# Side-chain edits in a minibinder for a GCN5-related N-acetyltransferase

The starting design is a 94-residue minibinder that lies against a GCN5-related N-acetyltransferase from Ktedonobacterales. Every structure and outcome here is a model's prediction, untested by experiment.

Target: MTSHHISELEHALAQQNIPEGIVIRAWQEQDFAAIQRLSEAEGWPTPNRRPEDALAGWRNSWPTLVAEVDGEVIGFVRAWSDKHITTYIFELLIAEQWRGHGIGSSLLDACHTLYPHARLEVSSTEHSASFYRRYGFRDLGETFRKSYV

Starting design: MAKVIVKRIFKVLDAEEAKEEFADEMKEFIGKDKDIKNLEFKMEVEDGNIVIRLLFEAEPDKAKNAVYKSKNAEKSYLDEYIEQELKDEVKIEN

Co-folded model of the target and the binder:
Amino acid sequence: MTSHHISELEHALAQQNIPEGIVIRAWQEQDFAAIQRLSEAEGWPTPNRRPEDALAGWRNSWPTLVAEVDGEVIGFVRAWSDKHITTYIFELLIAEQWRGHGIGSSLLDACHTLYPHARLEVSSTEHSASFYRRYGFRDLGETFRKSYV
Amino acid sequence: MAKVIVKRIFKVLDAEEAKEEFADEMKEFIGKDKDIKNLEFKMEVEDGNIVIRLLFEAEPDKAKNAVYKSKNAEKSYLDEYIEQELKDEVKIEN
């Protein structure tokens, strides 16, 4: 996390309306325990199963943002941006009890406002596709993965 | 309590390796979900595919989310092996 990323985020957040009671800020390393807790609760084992790899992934990503309510991290987004063409969303998670409050949209809005010339892309699961369609993503069709097992 | 019955089939790169590597760990992780009670879990290889069967109980208002979370876990453990999802069959009986 660099100081100019923090300044860029502060500028971006000043330009958007965030739901009352929600704080969006850059992820910090002490937040990793919350990433693990929220991921486990969603049925995503990887941050707990491979904690060093997951932490390294967070350290090597930007934008990396968290959403807080009353000082508790209740959502996050991890992305890569070239700042000019594409901001790619790797993970977006909102705690179950906090869904439907505009928090996911606010995290995506922050990612876009940081680098407004870049498009947003994500490789969605079938269960999250309706959220992304409502936000305004269009279906690009097939996604491909090559595994090295 | 609602009774939840799940059958999922994944076409995978190496089904026997995937079963050996992940079956026990996946069962343990899914079983830790406090919304899932009395979990019965089987992962088998059938025709070169991974077949996962779950049977569990959940509060009626938690059952759909428990099903969703179990699928997250299955796909996460198998993500390097999955070539195609062939079946995702869910029955919730109140």
């Amino acid at each position: 996390m660099t100081s100019h990323h923090i300044s860029e985020l502060e500028h971006a957040l000043a330009q958007q309306n965030i739901p009352e009671g929600i704080v969006i800020r850059a992820w910090q390393e002490q937040d990793f325990a919350a990433i693990q807790r929220l991921s486990e609760a969603e049925g995503w084992p990887t941050p707990n199963r491979r904690p060093e790899d997951a932490l390294a992934g967070w350290r090597n990503s930007w934008p990396t943002l968290v959403a807080e309510v009353d000082g508790e991290v209740i959502g996050f987004v991890r992305a890569w941006s070239d700042k000019h063409i594409t901001t790619y969303i790797f993970e977006l998670l909102i705690a179950e009890q906090w869904r439907g409050h505009g928090i996911g949209s606010s995290l995506l809005d922050a990612c876009h406002t940081l680098y407004p010339h870049a498009r947003l892309e994500v490789s969605s699961t079938e269960h999250s596709a309706s959220f992304y369609r409502r936000y305004g993503f269009r279906d690009l069709g097939e996604t491909f993965r090559k595994s090295y097992v | 309590m609602a009774k939840v019955i799940v059958k999922r089939i994944f076409k995978v790169l190496d089904a026997e390796e995937a079963k050996e590597e992940f079956a026990d760990e996946m069962k343990e992780f899914i079983g830790k979900d406090k919304d899932i009670k009395n979990l019965e879990f089987k992962m088998e290889v059938e025709d070169g595919n991974i077949v996962i069967r779950l049977l569990f109980e959940a509060e009626p208002d938690k059952a759909k989310n428990a099903v969703y979370k179990s699928k997250n876990a299955e796909k996460s453990y198998l993500d390097e092996y999955i070539e195609q999802e062939l079946k995702d069959e869910v029955k919730i009986e109140n």

The binder's second helix runs along the target's Glu42 to Thr46, a stretch that includes the short Gly43–Trp44 loop, and also reaches the target's Arg49, Glu96 and His127. The first helix contributes the binder's Glu25 and Phe29, while the loop after the second helix meets the target's Ser147 and Val149.

Each mutant carries one edit to the binder and is compared with the template, meaning the best design so far.

## E25Y

Glu25, in the first helix, rests against the target's Arg49. Is the effect of E25Y on affinity positive, negative or null?

Prediction: Negative, so the template stays. The mutant cannot be placed reliably on the target. Removing a negative charge beside arginine may be the cost.

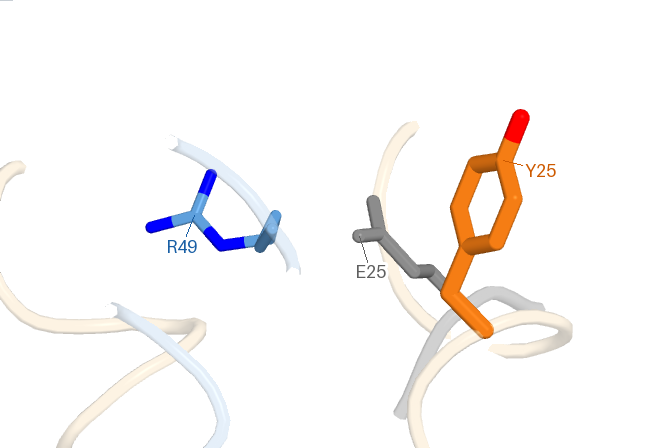
E25Y beside the target's Arg49, with the old side chain gray, the new one orange and the target blue. Here and below, any dashes link polar atoms that lie close in one sampled model; a bond that most other predictions lack is treated as absent in the text.

## Y68R

Tyr68, in the second helix, hydrogen-bonds to the target's Glu42 and lies against both Glu42 and His127. How does Y68R compare with the template?

Prediction: It probably matches the template and is not kept. Arginine forms a salt bridge with Glu42 and still touches His127, but sits near the target's Arg99. Attraction and repulsion may cancel.

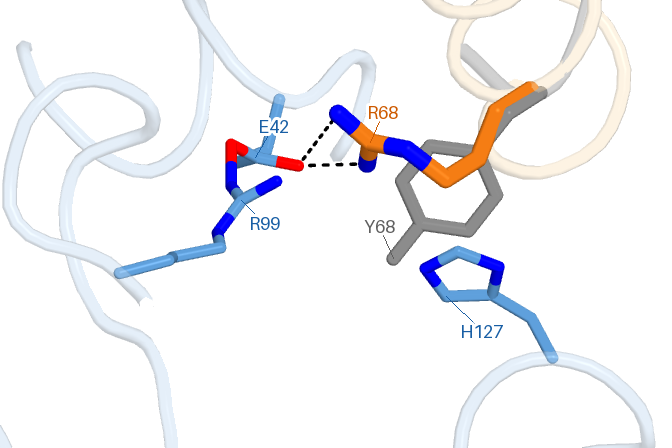
Y68R with the target's Glu42, Arg99 and His127.

## F29I

Phe29, in the first helix, covers the target's Glu40, Gly43 and Pro45. Does the binder attach better after F29I?

Prediction: No, it is expected to attach less well, and Phe29 stays. No dependable binding arrangement emerges. Smaller, branched isoleucine probably cannot span the surface that the flat ring covers.

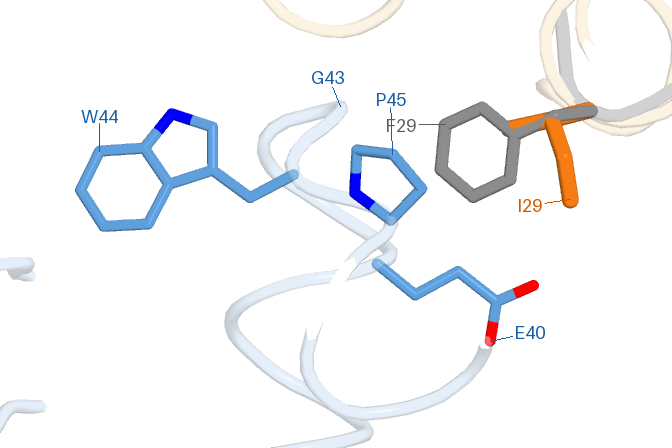
F29I laid onto the earlier design's pose, with the target's Glu40, Gly43, Trp44 and Pro45.

## A73N

Ala73, in the second helix, shares a backbone-to-backbone hydrogen bond with the target's Gly43. Is the effect of A73N on affinity positive, negative or null?

Prediction: Negative, and alanine is retained. The mutant's position on the target is uncertain. Backbones this close probably leave little room for asparagine.

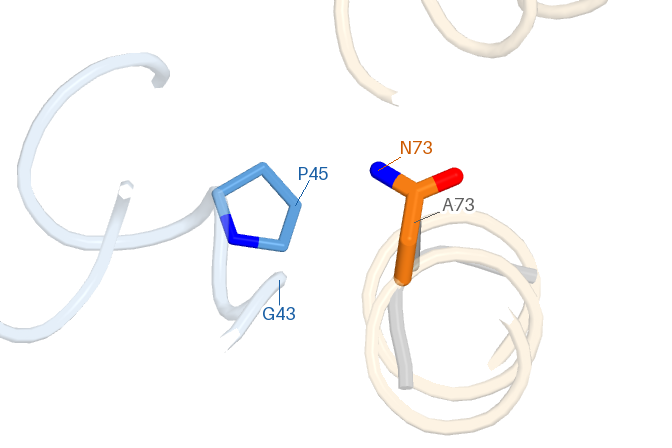
A73N with the target's Gly43 and Pro45.

## A73L

Leucine now replaces the same alanine beside the target's Gly43. How does A73L fare against the template?

Prediction: It probably underperforms and is set aside. Again the model finds no convincing fit. Since polar and nonpolar replacements both lose, size is the likelier problem.

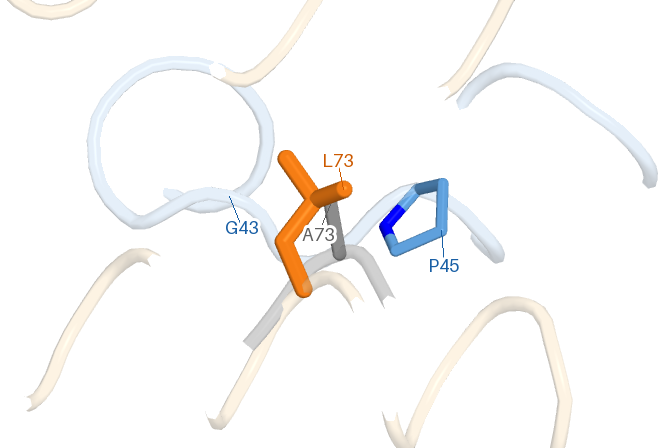
A73L with the target's Gly43 and Pro45.

## Y77L

Tyr77, in the second helix, leans on the target's Pro45 and Arg49. Does Y77L make the binder attach better?

Prediction: No, modelled attachment is weaker, so Tyr77 stays. The new contacts cannot be read with confidence. Aromatic rings stack well against proline and arginine, and leucine may lose by offering no such face.

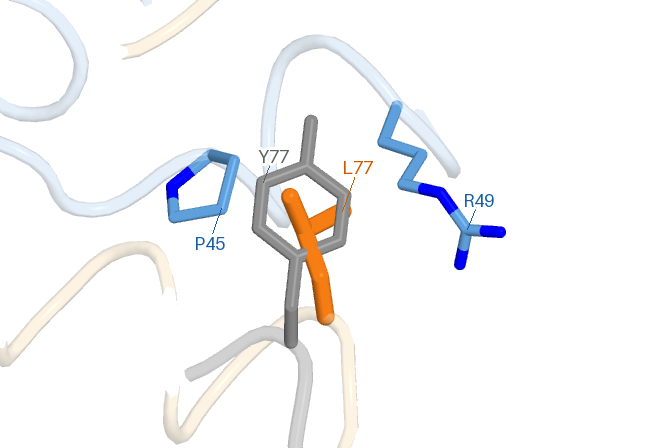
Y77L with the target's Pro45 and Arg49.

## F29V

Valine takes the place of the ring over the target's Glu40, Gly43 and Pro45. Does F29V raise affinity, lower it or leave it unchanged?

Prediction: It lowers the computed affinity, and the template stands. Like isoleucine, valine yields no trustworthy placement, supporting the idea that this patch needs a broad side chain as well as a hydrophobic one.

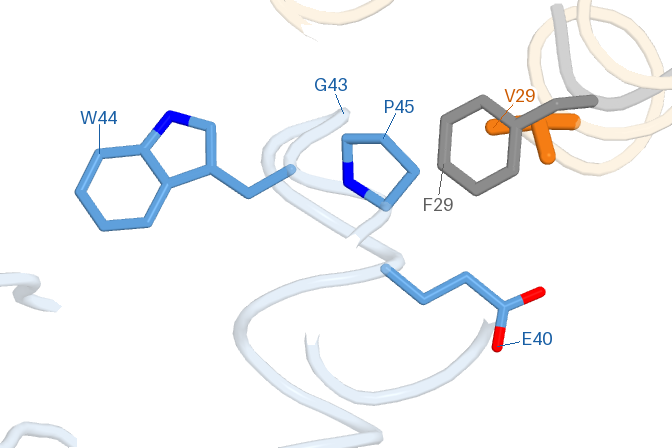
F29V with the target's Glu40, Gly43, Trp44 and Pro45.

## S76E

Ser76, in the second helix, touches the target's Pro45 and hydrogen-bonds to Thr46. How does S76E compare with the template?

Prediction: It probably performs about the same, and serine stays. Glutamate keeps those contacts, reaches the target's Trp44 and also bonds to the Thr46 backbone. The cost of restraining a flexible, charged side chain may offset these additions.

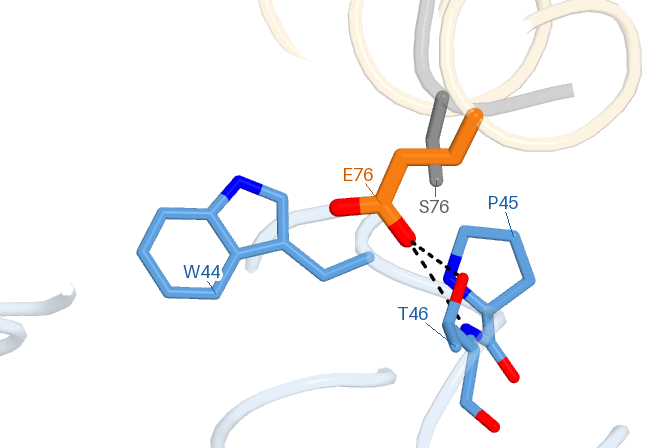
S76E with the target's Trp44, Pro45 and Thr46.

## K69R

Lys69, in the second helix, lies against the target's Glu42. Is attachment better after K69R?

Prediction: No, it is expected to be about as before, and lysine stays. Arginine rests on Glu42 too, so either long, positive side chain seems adequate.

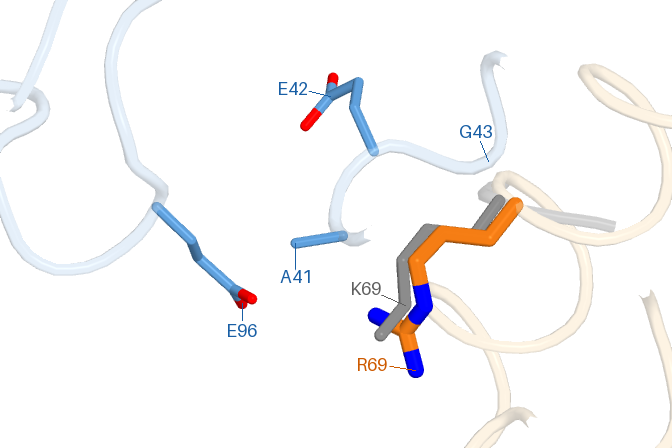
K69R with the target's Ala41, Glu42, Gly43 and Glu96.

## D79Q

Asp79, in the loop after the second helix, only grazes the target's Arg145 and Ser147. Is the effect of D79Q on affinity positive, negative or null?

Prediction: Roughly null, and the edit is dropped. Glutamine merely brushes the target's Thr46 and Arg145, apparently exchanging one marginal fit for another.

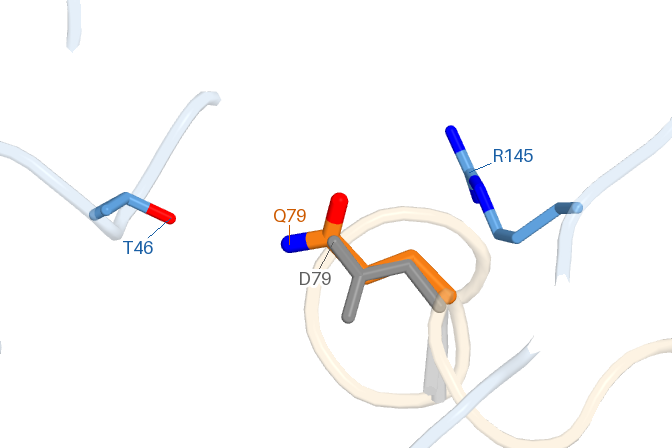
D79Q with the target's Thr46 and Arg145.

## E80L

Glu80, in the same loop, hydrogen-bonds through backbone and side chain to the target's Ser147 and touches Val149. How does E80L measure up to the template?

Prediction: It probably matches the template, which stays. Leucine makes only glancing contact with the target's Ser147, Tyr148 and Val149. The lost bonds may be worth little, as is common where water competes for them.

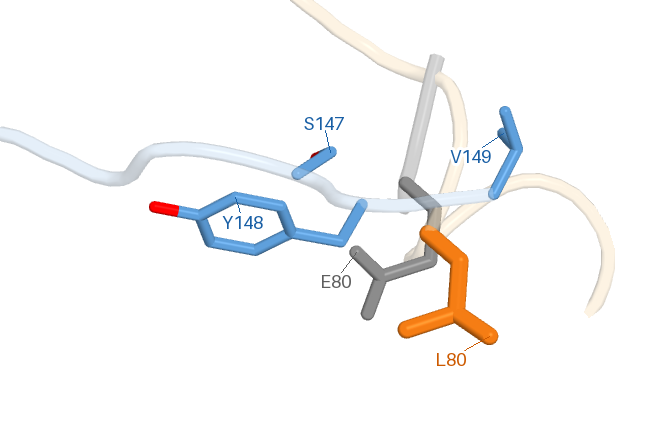
E80L with the target's Ser147, Tyr148 and Val149.

## E80D

Aspartate keeps the charge of Glu80 but shortens the side chain that meets the target's Ser147 and Val149. Does the binder attach better after E80D?

Prediction: Yes, it is modelled to attach better, and this mutant becomes the template. Asp80 keeps the backbone hydrogen bond and nestles against Ser147, without the side-chain bond or the Val149 contact. A shorter side chain may suit the loop, but the contacts do not explain the gain.

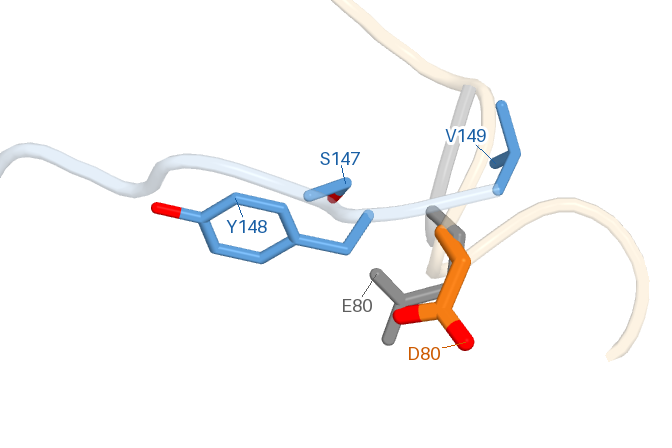
E80D with the target's Ser147, Tyr148 and Val149.

## A73L with Asp80 in place

In this template, Ala73 still bonds to the backbone of the target's Gly43. Is the effect of A73L on affinity now positive, negative or null?

Prediction: Strongly negative, so alanine stays. The mutant again lacks a reliable placement, consistent with crowding where the backbones meet.

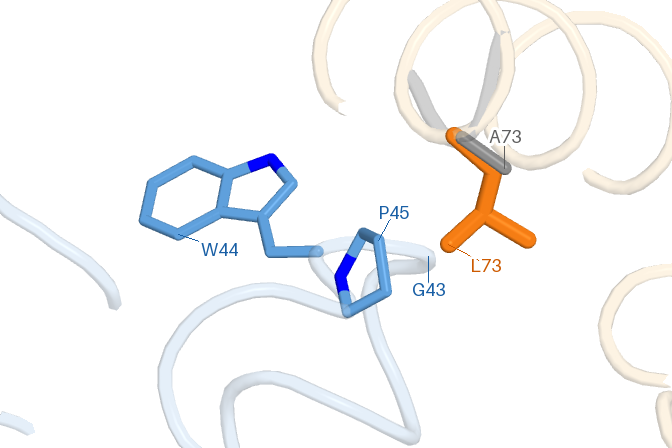
A73L laid onto the earlier design's pose, with the target's Gly43, Trp44 and Pro45.

## N65T

Asn65, early in the second helix, hydrogen-bonds to the target's Glu96. How does N65T compare with the template?

Prediction: It probably underperforms and is not kept. Threonine scarcely reaches Glu96, and the binder's Asp80 loses its backbone bond to the target's Ser147. Threonine's shorter reach may loosen this end of the helix.

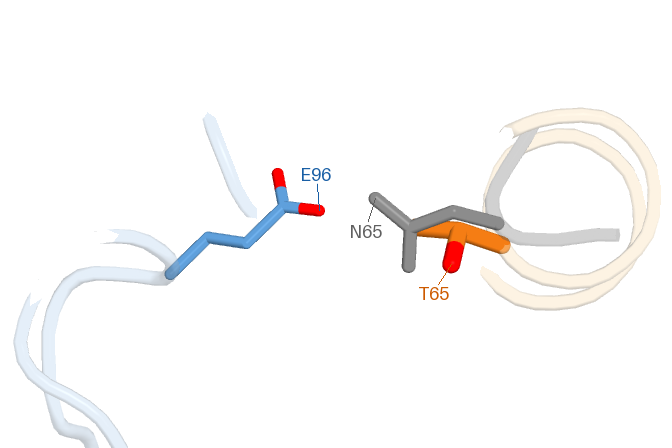
N65T with the target's Glu96.

## K62R

Lys62, in the loop before the second helix, has no lasting contact with the target. Does the binder attach better after K62R?

Prediction: Yes, computed attachment improves, and K62R joins E80D in the template. Arg62 forms a salt bridge with the target's Glu96, perhaps because its broad charged tip reaches farther than lysine's. The gain comes even though the binder's Asp80 loses its backbone bond to the target's Ser147.

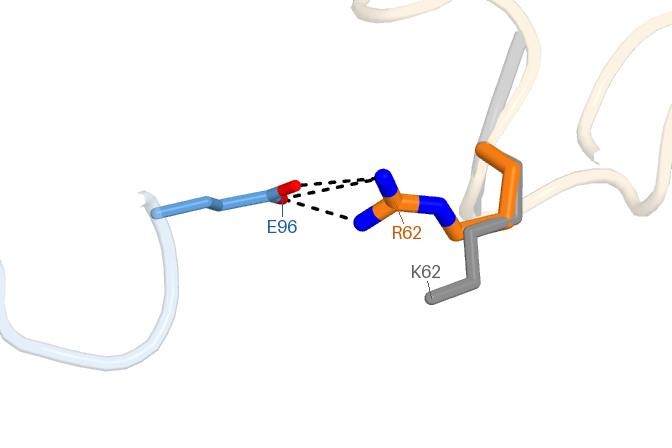
K62R with the target's Glu96.

## D79E

In the current template, the loop residue Asp79 forms a salt bridge with the target's Arg145. Is the effect of D79E on affinity positive, negative or null?

Prediction: Positive, and the edit is carried forward. Glu79 hydrogen-bonds to Arg145 through its backbone, in place of the salt bridge. The longer side chain may let the loop settle differently, though this exchange alone does not account for the improvement.

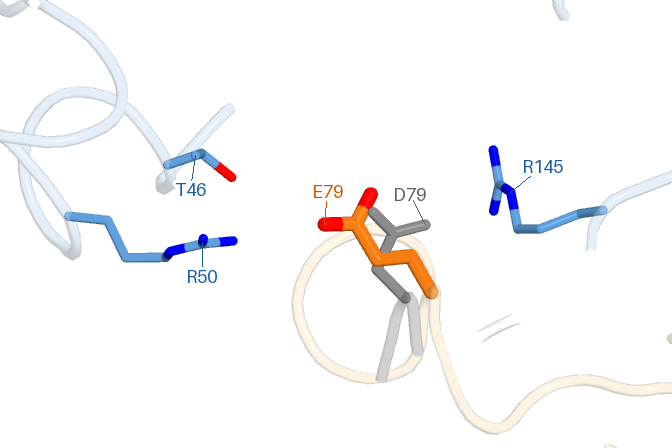
D79E with the target's Thr46, Arg50 and Arg145.

## What this target wants from a binder

The best design combines E80D, K62R and D79E. It is predicted to be far better than the start, with a confidently modelled interface.

Final design: MAKVIVKRIFKVLDAEEAKEEFADEMKEFIGKDKDIKNLEFKMEVEDGNIVIRLLFEAEPDRAKNAVYKSKNAEKSYLEDYIEQELKDEVKIEN

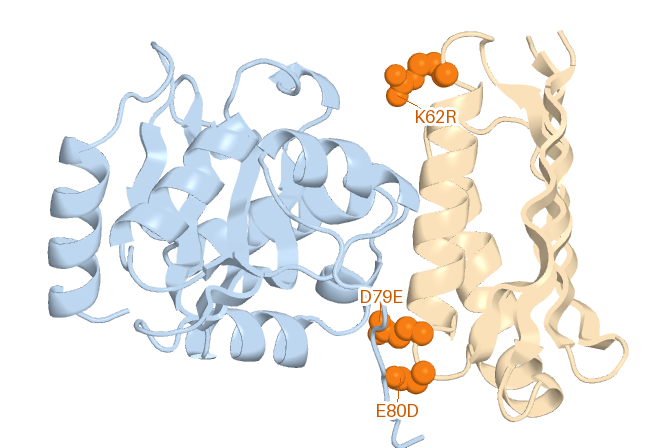
The final complex, with the target pale blue, the binder pale orange and the side chains changed by K62R, D79E and E80D as orange spheres.

The predictions favor a close fit around the target's Gly43 and Pro45, with aromatic rings at binder positions 29 and 77 and a small alanine at 73. Alongside them, the binder's Tyr68 and Asn72 hydrogen-bond to the target's Glu42, and its Ser76 to the target's Thr46. Binder positions 68, 69 and 76 tolerate the replacements tried, without benefit.

Around this core, the predictions favor complementary charges: the binder's Glu25 opposite the target's Arg49, and its Arg62 opposite the target's Glu96. In the binder's loop they prefer Glu79 and Asp80, facing the target's Arg145 and Ser147, while the unedited Tyr81 rests on the target's Val149.

They argue against bulk at binder position 73, smaller aliphatic side chains at 29 or 77, tyrosine at 25 and, at least with Lys62 present, threonine at 65.